# Editing a nanobody against a choice-of-anchor D domain

The target is a choice-of-anchor D domain-containing protein from Caldicellulosiruptor morganii.

Target sequence: MKSFRHNQHKQKNVNFGTVSIGNTYKKTITISNSGSANLKISAATIGGTDTDEFSFEANKVINKILKPKEKISFNVILKPKTRGTKSAYITITSNDINKKSKITLSAKVK

Starting nanobody, numbered sequentially along the chain: QVQLVESGGGLVQAGGSLRLSCAASGSIFRGSVMGWYRQAPGKQRELVAAIFSNGVTNYADSVKGRFTLSRDNAKNTVYLQMNSLKPEDTAVYYCNVFGDEIYWGQGTQVTVSS

This is the structural model for those sequences.
Amino acid sequence: MKSFRHNQHKQKNVNFGTVSIGNTYKKTITISNSGSANLKISAATIGGTDTDEFSFEANKVINKILKPKEKISFNVILKPKTRGTKSAYITITSNDINKKSKITLSAKVK
Amino acid sequence: QVQLVESGGGLVQAGGSLRLSCAASGSIFRGSVMGWYRQAPGKQRELVAAIFSNGVTNYADSVKGRFTLSRDNAKNTVYLQMNSLKPEDTAVYYCNVFGDEIYWGQGTQVTVSS
Repeated sequence: MKSFRHNQHKQKNVNFGTVSIGNTYKKTITISNSGSANLKISAATIGGTDTDEFSFEANKVINKILKPKEKISFNVILKPKTRGTKSAYITITSNDINKKSKITLSAKVK
Repeated sequence: QVQLVESGGGLVQAGGSLRLSCAASGSIFRGSVMGWYRQAPGKQRELVAAIFSNGVTNYADSVKGRFTLSRDNAKNTVYLQMNSLKPEDTAVYYCNVFGDEIYWGQGTQVTVSS
């Protein structure tokens, strides 16, 4: 039987909905190891169009090692600066067979 | 290309302080995350602290409360103030910038003696 490391997150899209300038919003992402070997998360980055309005709890995800069936959670933070439709993404880099996974971030700032 | 110039490393006794700085030059992508990683001999490189373009900071649990990361956006420079240093903080400290590409500095040695 071959051992696999498998990074899974249920939220492929994190939508903050309609939000307002001057507030801070948070949503939780959960990562689980559904494989049979340890999953190590070596990097997590943010990219896309509106990266200066989003951030996340890097200290709760980078450097983490998940045993089989273990889970970790971290917050994505939105601090809206300008009106309009916002988009970004988080890329999680790990020793999973797929190496990288993306989580899309979106919001509408009124 | 982004160039990263690190400074402030050195030898210090336990309980002491050091301030690392990292100036980024060249084209900095909007939304770039800047920060510090460290690598001790025989260990994997680990995140120490990160600061996002919106000012949010994150710290590794092992340094929280002792290290402070700040950013001067006008100079594209980040500062890592390291207080209450311990021998286990001994490592090469690497500045990095995360954007569309990942840029690393050459590293600066921090040695904390007992």

All structures and binding outcomes here are computer predictions, not measurements.

1. The first variant changes the nanobody's Gly31 to Asn and Val56 to Arg, and is predicted to bind far worse than the start. Gly31 in CDR1 only grazed the target's Ile46 and Thr51, while Val56 in CDR2 rested on its Ser55. No reliable pose emerges, so either edit could be responsible.

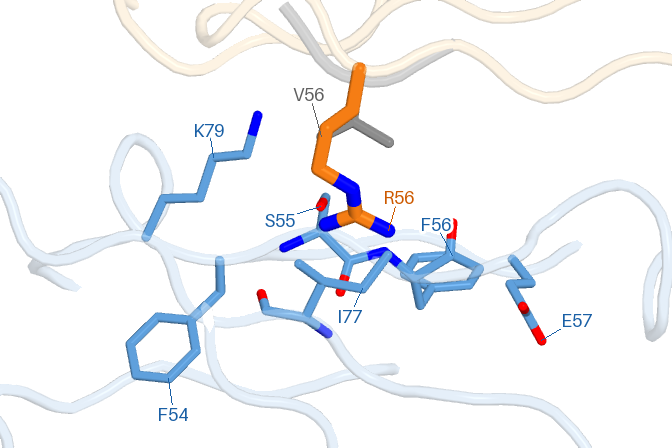
Val56 to Arg near the target's Ser55 and Ile77, overlaid on the earlier pose, with the old side chain gray, the new one orange and target residues blue. These views use one predicted model apiece and draw its polar contacts as dashes; some don't hold up in repeat predictions, and the text doesn't count them.

2. Arg30 to Leu with Asn54 to His is expected to make a weaker binder than the start. Arg30 formed a salt bridge with the target's Asp52, which leucine cannot do, and Asn54 in CDR2 hydrogen-bonded to the target's Ser55. Either loss could matter, but the variant's placement is too uncertain to tell.

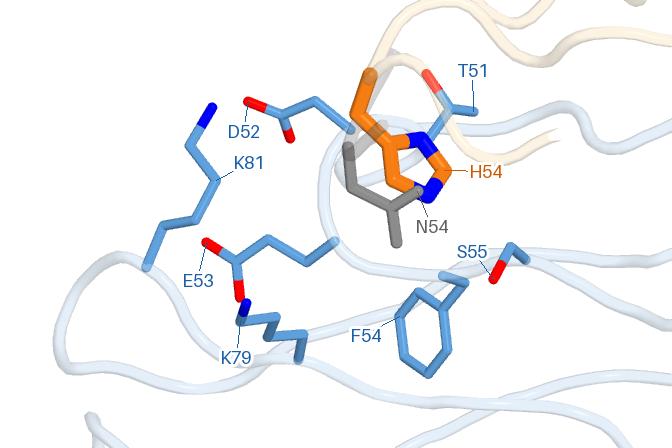
Asn54 to His beside the target's Glu53 and Ser55.

3. With Gly31 to Arg and Ser53 to Arg, the nanobody is predicted to bind far better. Arg31 only brushes the target's Thr51. In CDR2, Ser53 lay against the target's Asp52, and Arg53 keeps that contact while packing and hydrogen-bonding with Thr51. Long, positive side chains plausibly suit this acidic loop, though the edits' shares are unresolved. Both carry forward in the running best.

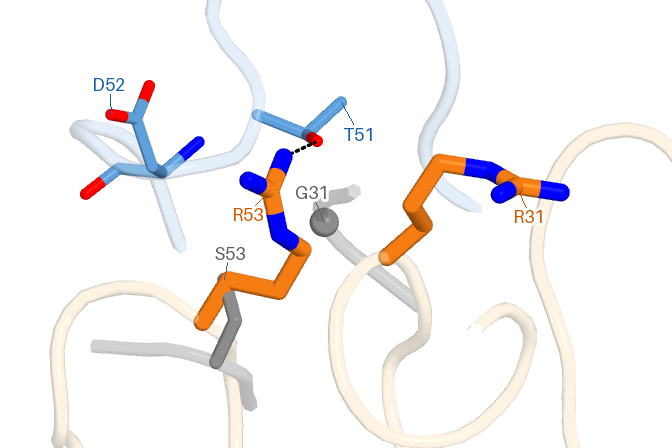
Ser53 to Arg and Gly31 to Arg with the target's Thr51 and Asp52.

4. Next come Asn58 to Phe in CDR2 and Ile102 to Leu in CDR3. The variant is expected to be a much weaker binder than the running best. Phe58 reaches the target's Phe56 and Ile77 but gives up asparagine's hydrogen bond to the backbone of its Ala58. Leu102 loses isoleucine's packing on the target's Thr45 and just skims Ala43. Either edit may spoil the fit.

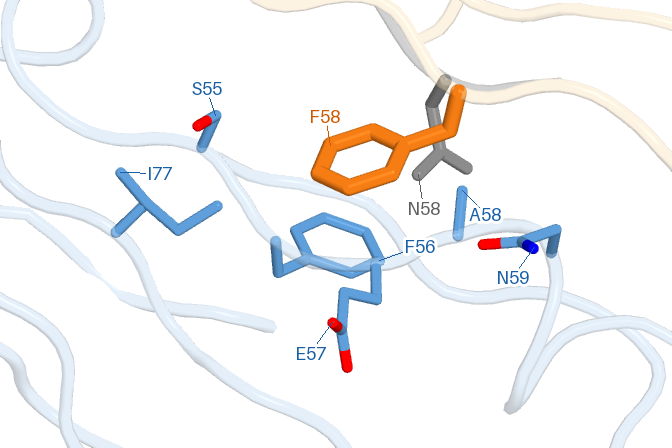
Asn58 to Phe among the target's Phe56, Glu57, Asn59 and Ile77.

5. Gly99 to Leu, alone in CDR3, is predicted to bind better and joins the running best. Glycine's backbone hydrogen bond to the target's Thr45 gives way to leucine packing against its Ile62. The loop's other contacts shift too: Glu101 gains the target's Ser42 and Ala43, while Phe98 and Ile102 stop packing on Thr45. The benefit may come from hydrophobic contact or a reshaped loop.

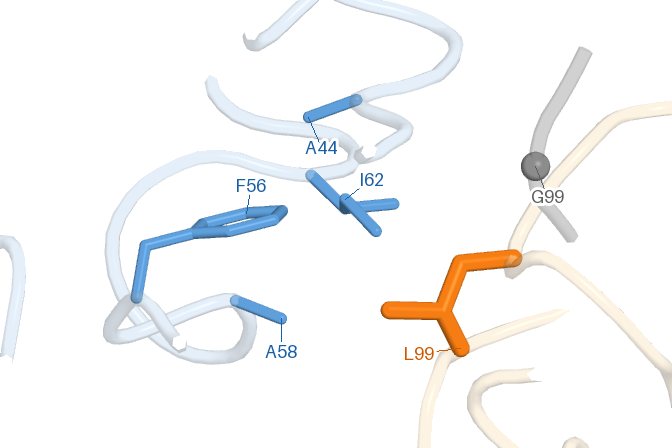
Gly99 to Leu near the target's Ile62, with the old binder overlaid on the new pose.

6. Combining Arg53 to Ser with Asn58 to Asp gives a variant predicted to bind far worse than the running best. Ser53 hydrogen-bonds to the target's Asp52 and Thr51 backbone but lacks arginine's packing on Thr51. Asp58 adds a bond to the backbone of the target's Asn59, while the nanobody's Asn54 loses its hold on Glu53 and Ser55. The new hydrogen bonds apparently do not compensate.

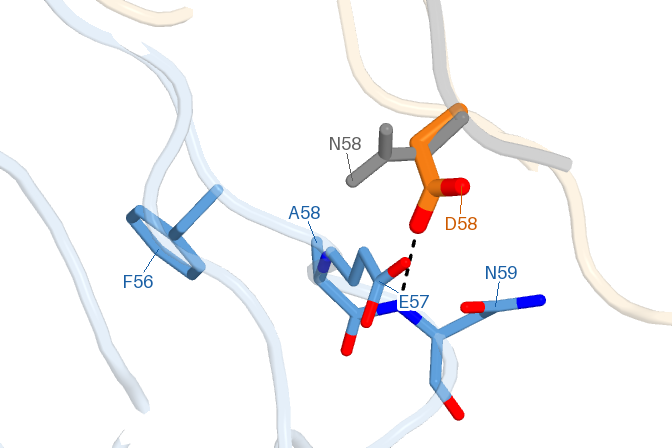
Asn58 to Asp alongside the target's Glu57, Ala58 and Asn59.

7. Arg53 to Ser with Glu101 to Arg is also expected to be a much weaker binder. Here Ser53 only grazes the target's Thr51, Asp52 and Lys81. Arg101 finds no lasting partner, where glutamate engaged the target's Ser42 and Ala43. Both CDR2 and CDR3 lose contacts, so the cost cannot be divided.

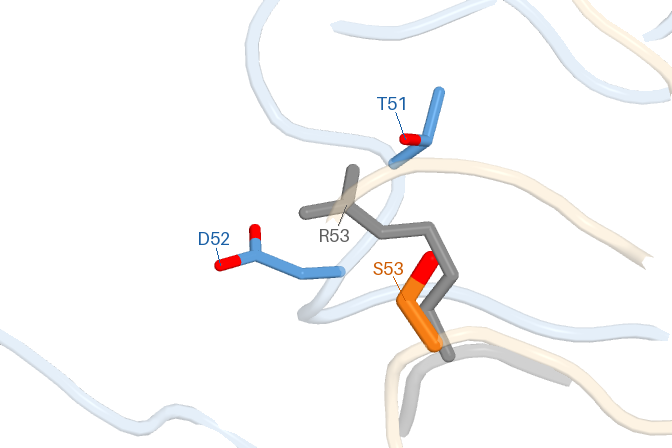
Arg53 to Ser beside the target's Thr51 and Asp52.

8. After Asn58 to Trp and Phe98 to Thr, the nanobody is predicted to bind much worse. Trp58 packs against the target's Glu57 and Ile77 and bonds to its Phe56 backbone, but the neighboring Tyr59 loses its backbone bond to the target's Asn59. Thr98 sits on the target's Thr45, which Phe98 only brushed. As in variant 4, a large ring at 58 may fit poorly, though neither variant isolates it.

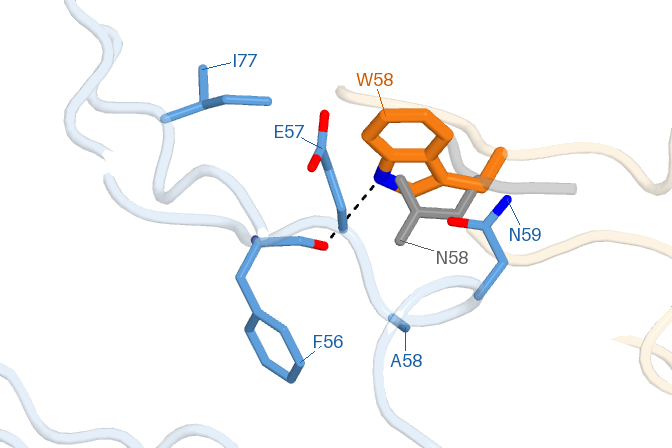
Asn58 to Trp with the target's Phe56, Glu57 and Ile77.

9. Val56 to Trp by itself is expected to make a far weaker binder. Both side chains lie against the target's Ser55 and Ile77, so the bulk gains no new partner. Elsewhere, the framework's Arg45 loses a backbone bond to the target's Asn63, and CDR3 loses contacts with Ile62 and Ser42. The large ring may shift how the whole nanobody sits.

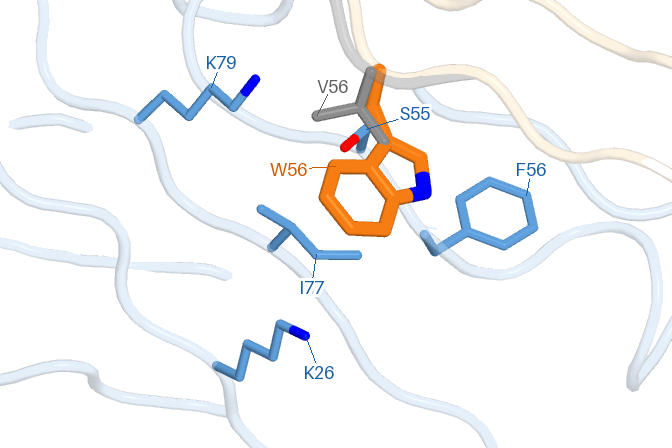
Val56 to Trp against the target's Ser55 and Ile77.

10. Val56 to Ala, paired with Tyr59 to Trp in CDR2, is predicted to bind far worse. Alanine loses the target's Ile77 and hardly reaches Ser55, while Trp59 keeps tyrosine's backbone bond to the target's Asn59. Lost packing at 56 is a plausible cause, but the tryptophan could contribute.

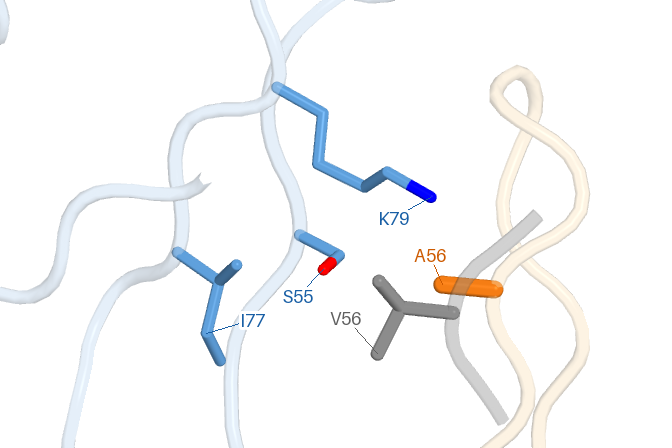
Val56 to Ala near the target's Ser55, Ile77 and Lys79.

11. This variant changes Phe52 to Gln in CDR2 and Leu99 to Val, and is expected to be a much weaker binder. Phe52 covered the target's Ile46, Ser55 and Phe56, and Leu99 met its Ile62. Polar glutamine seems a poor match for that largely hydrophobic patch, but with two edits and no dependable pose, this is tentative.

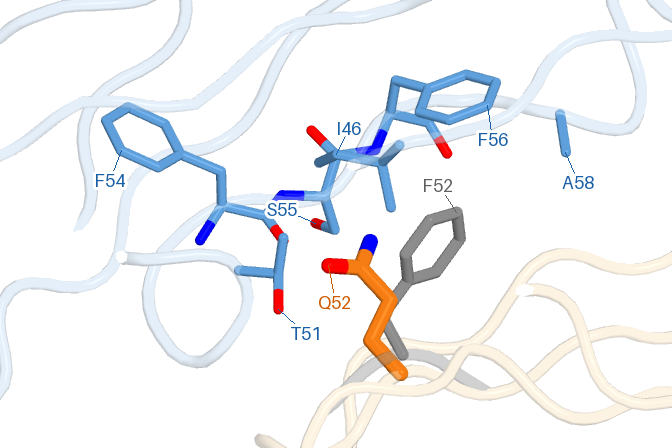
Phe52 to Gln near the target's Ile46, Ser55 and Phe56, overlaid on the earlier pose.

12. On its own, Arg53 to Ser is predicted to bind far worse. Serine still touches the target's Asp52 and bonds to the Thr51 backbone, but arginine's packing on Thr51 disappears, as does Asn54's contact with the target's Glu53. The nanobody's Arg31 gains hydrogen bonds without making up the difference. This isolates Arg53 as important and could account for variants 6 and 7.

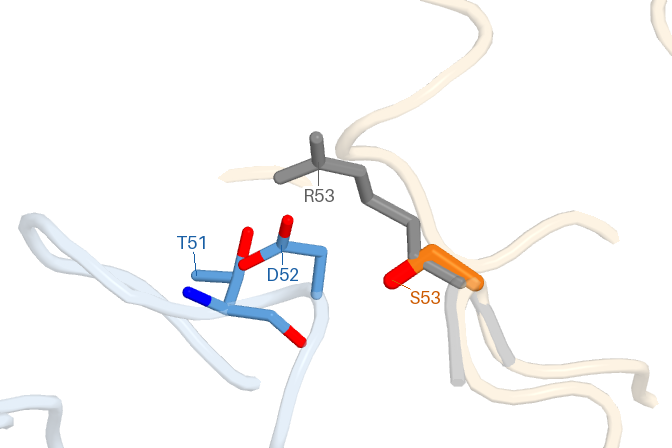
Arg53 to Ser at the target's Thr51 and Asp52.

13. A much weaker binder is expected from Val56 to Asn alone. Asparagine adds a hydrogen bond to the target's Ser55 but loses valine's packing on Ile77. Together with the other edits at 56, this suggests the site prefers a compact hydrophobic side chain that spans both target residues.

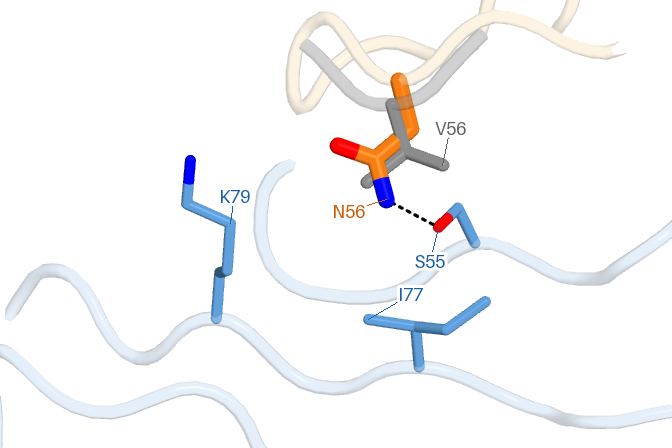
Val56 to Asn with the target's Ser55 and Ile77.

14. Arg53 to Ser together with Phe98 to Asp is predicted to bind much worse. Ser53 again gives up packing on the target's Thr51. Asp98 rests on the target's Thr45, which phenylalanine only grazed, and the nanobody's Phe52 loses contact with Ile46. Since serine alone is so costly, this says little about aspartate.

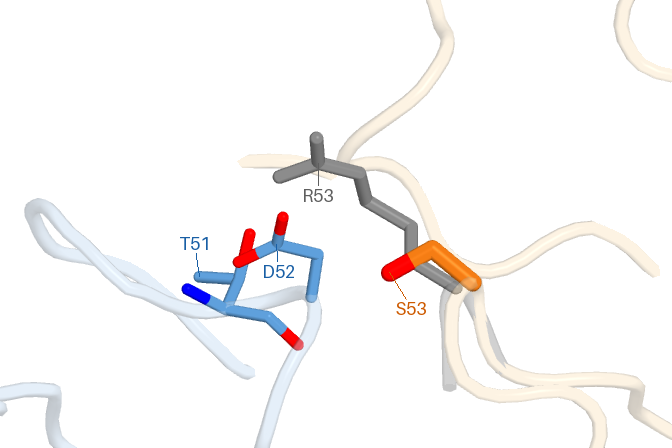
Arg53 to Ser next to the target's Thr51 and Asp52.

15. With Arg53 to Ala and Glu101 to Trp, the nanobody is expected to be a far weaker binder. Ala53 touches the target's Asp52 and bonds through its backbone to Lys81, but loses Thr51. Trp101 holds nothing steadily in place of glutamate's contacts with the target's Ser42 and Ala43. The result fits a need for arginine's length and charge at 53, though Trp101 may add to the cost.

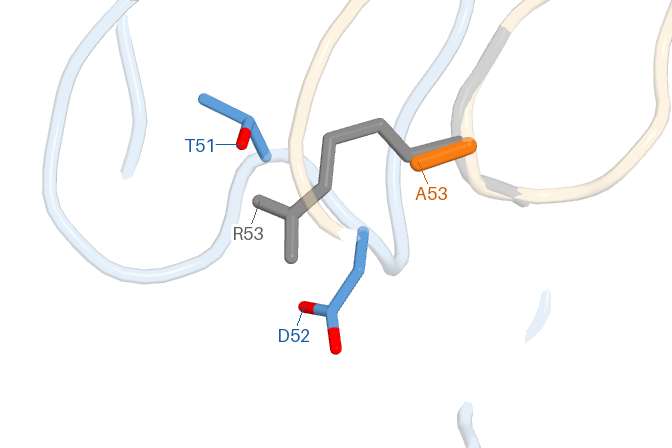
Arg53 to Ala beside the target's Thr51 and Asp52.

16. Asn58 to Pro with Phe98 to Val is predicted to bind better, and both edits enter the running best. Proline keeps contact with the target's Asn59 but drops Glu57 and the bond to Ala58, which the nanobody's Phe52 now packs against. Val98 settles on the target's Thr45, joined by Ile102, and the framework's Tyr37 replaces Leu99 on the target's Ile62. Proline may stiffen CDR2 and valine may seat CDR3 more snugly, but neither is tested alone.

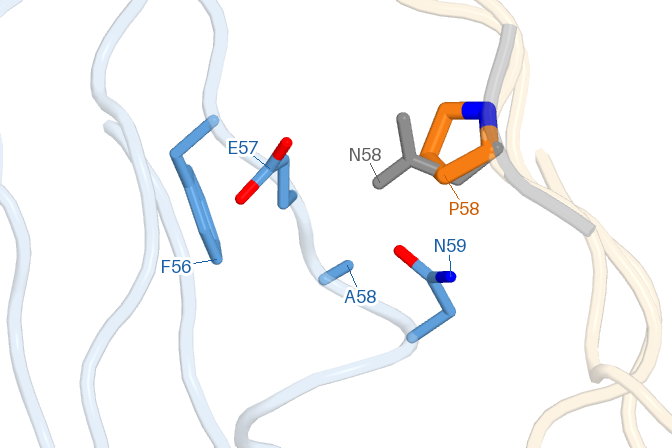
Asn58 to Pro alongside the target's Glu57, Ala58 and Asn59.

17. Phe52 to Leu, a single edit, is predicted to bind far worse than the running best. The ring spanned the target's Ile46, Ser55, Phe56 and Ala58, and with leucine no trustworthy pose remains. Since leucine is also hydrophobic, the site probably needs the broad, flat ring, which fits the glutamine result too.

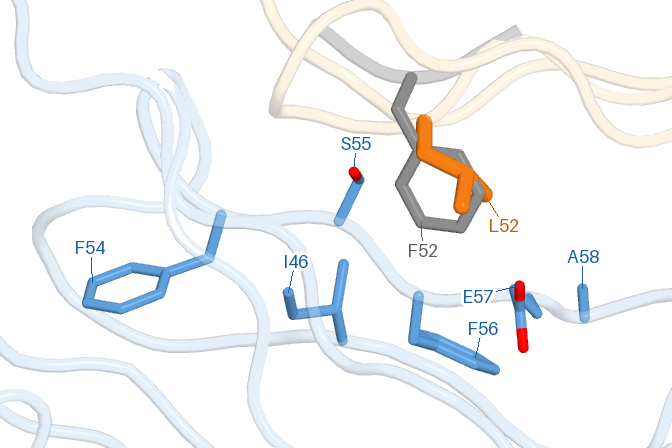
Phe52 to Leu near the target's Ile46, Phe56 and Ala58, overlaid on the earlier pose.

The overall best is variant 16, carrying Gly31 to Arg, Ser53 to Arg, Asn58 to Pro, Phe98 to Val and Gly99 to Leu. Its interface is modelled with confidence, and it is expected to be a far stronger binder than the start.

Final sequence: QVQLVESGGGLVQAGGSLRLSCAASGSIFRRSVMGWYRQAPGKQRELVAAIFRNGVTPYADSVKGRFTLSRDNAKNTVYLQMNSLKPEDTAVYYCNVVLDEIYWGQGTQVTVSS

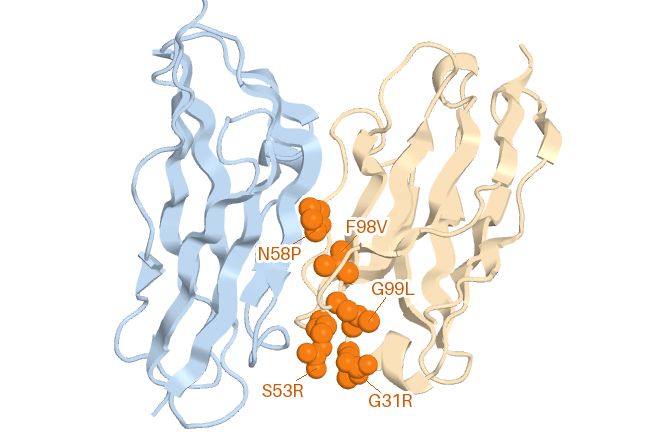
The final complex, with the target pale blue, the binder pale orange and side chains that differ from the start as orange spheres.

The predictions favor an interface built around CDR2. Single edits support an aromatic Phe52 over the target's Ile46 and Phe56, a long, positive Arg53 at its Thr51 and Asp52, and a compact, hydrophobic Val56 on its Ser55 and Ile77. The nanobody's polar Asn54 adds hydrogen bonds to the target's Glu53 and Ser55.

Around this core, the predictions favor Leu99 over glycine, although its direct contact does not persist, and Pro58 and Val98 as a pair. The branched Val98 and Ile102 cover the target's Thr45. From the framework, Tyr37 packs on the target's Ile62, Leu47 on Ala58 and Asn59, and Gln44 and Arg45 hydrogen-bond to Lys40 and Asn63.

The predictions argue against removing the nanobody's ring at 52, shortening 53, or making 56 bulky or polar. Less certainly, they disfavor alanine at 56 and large rings at 58. An extra hydrogen bond is no guarantee of better predicted binding, especially when it costs close packing.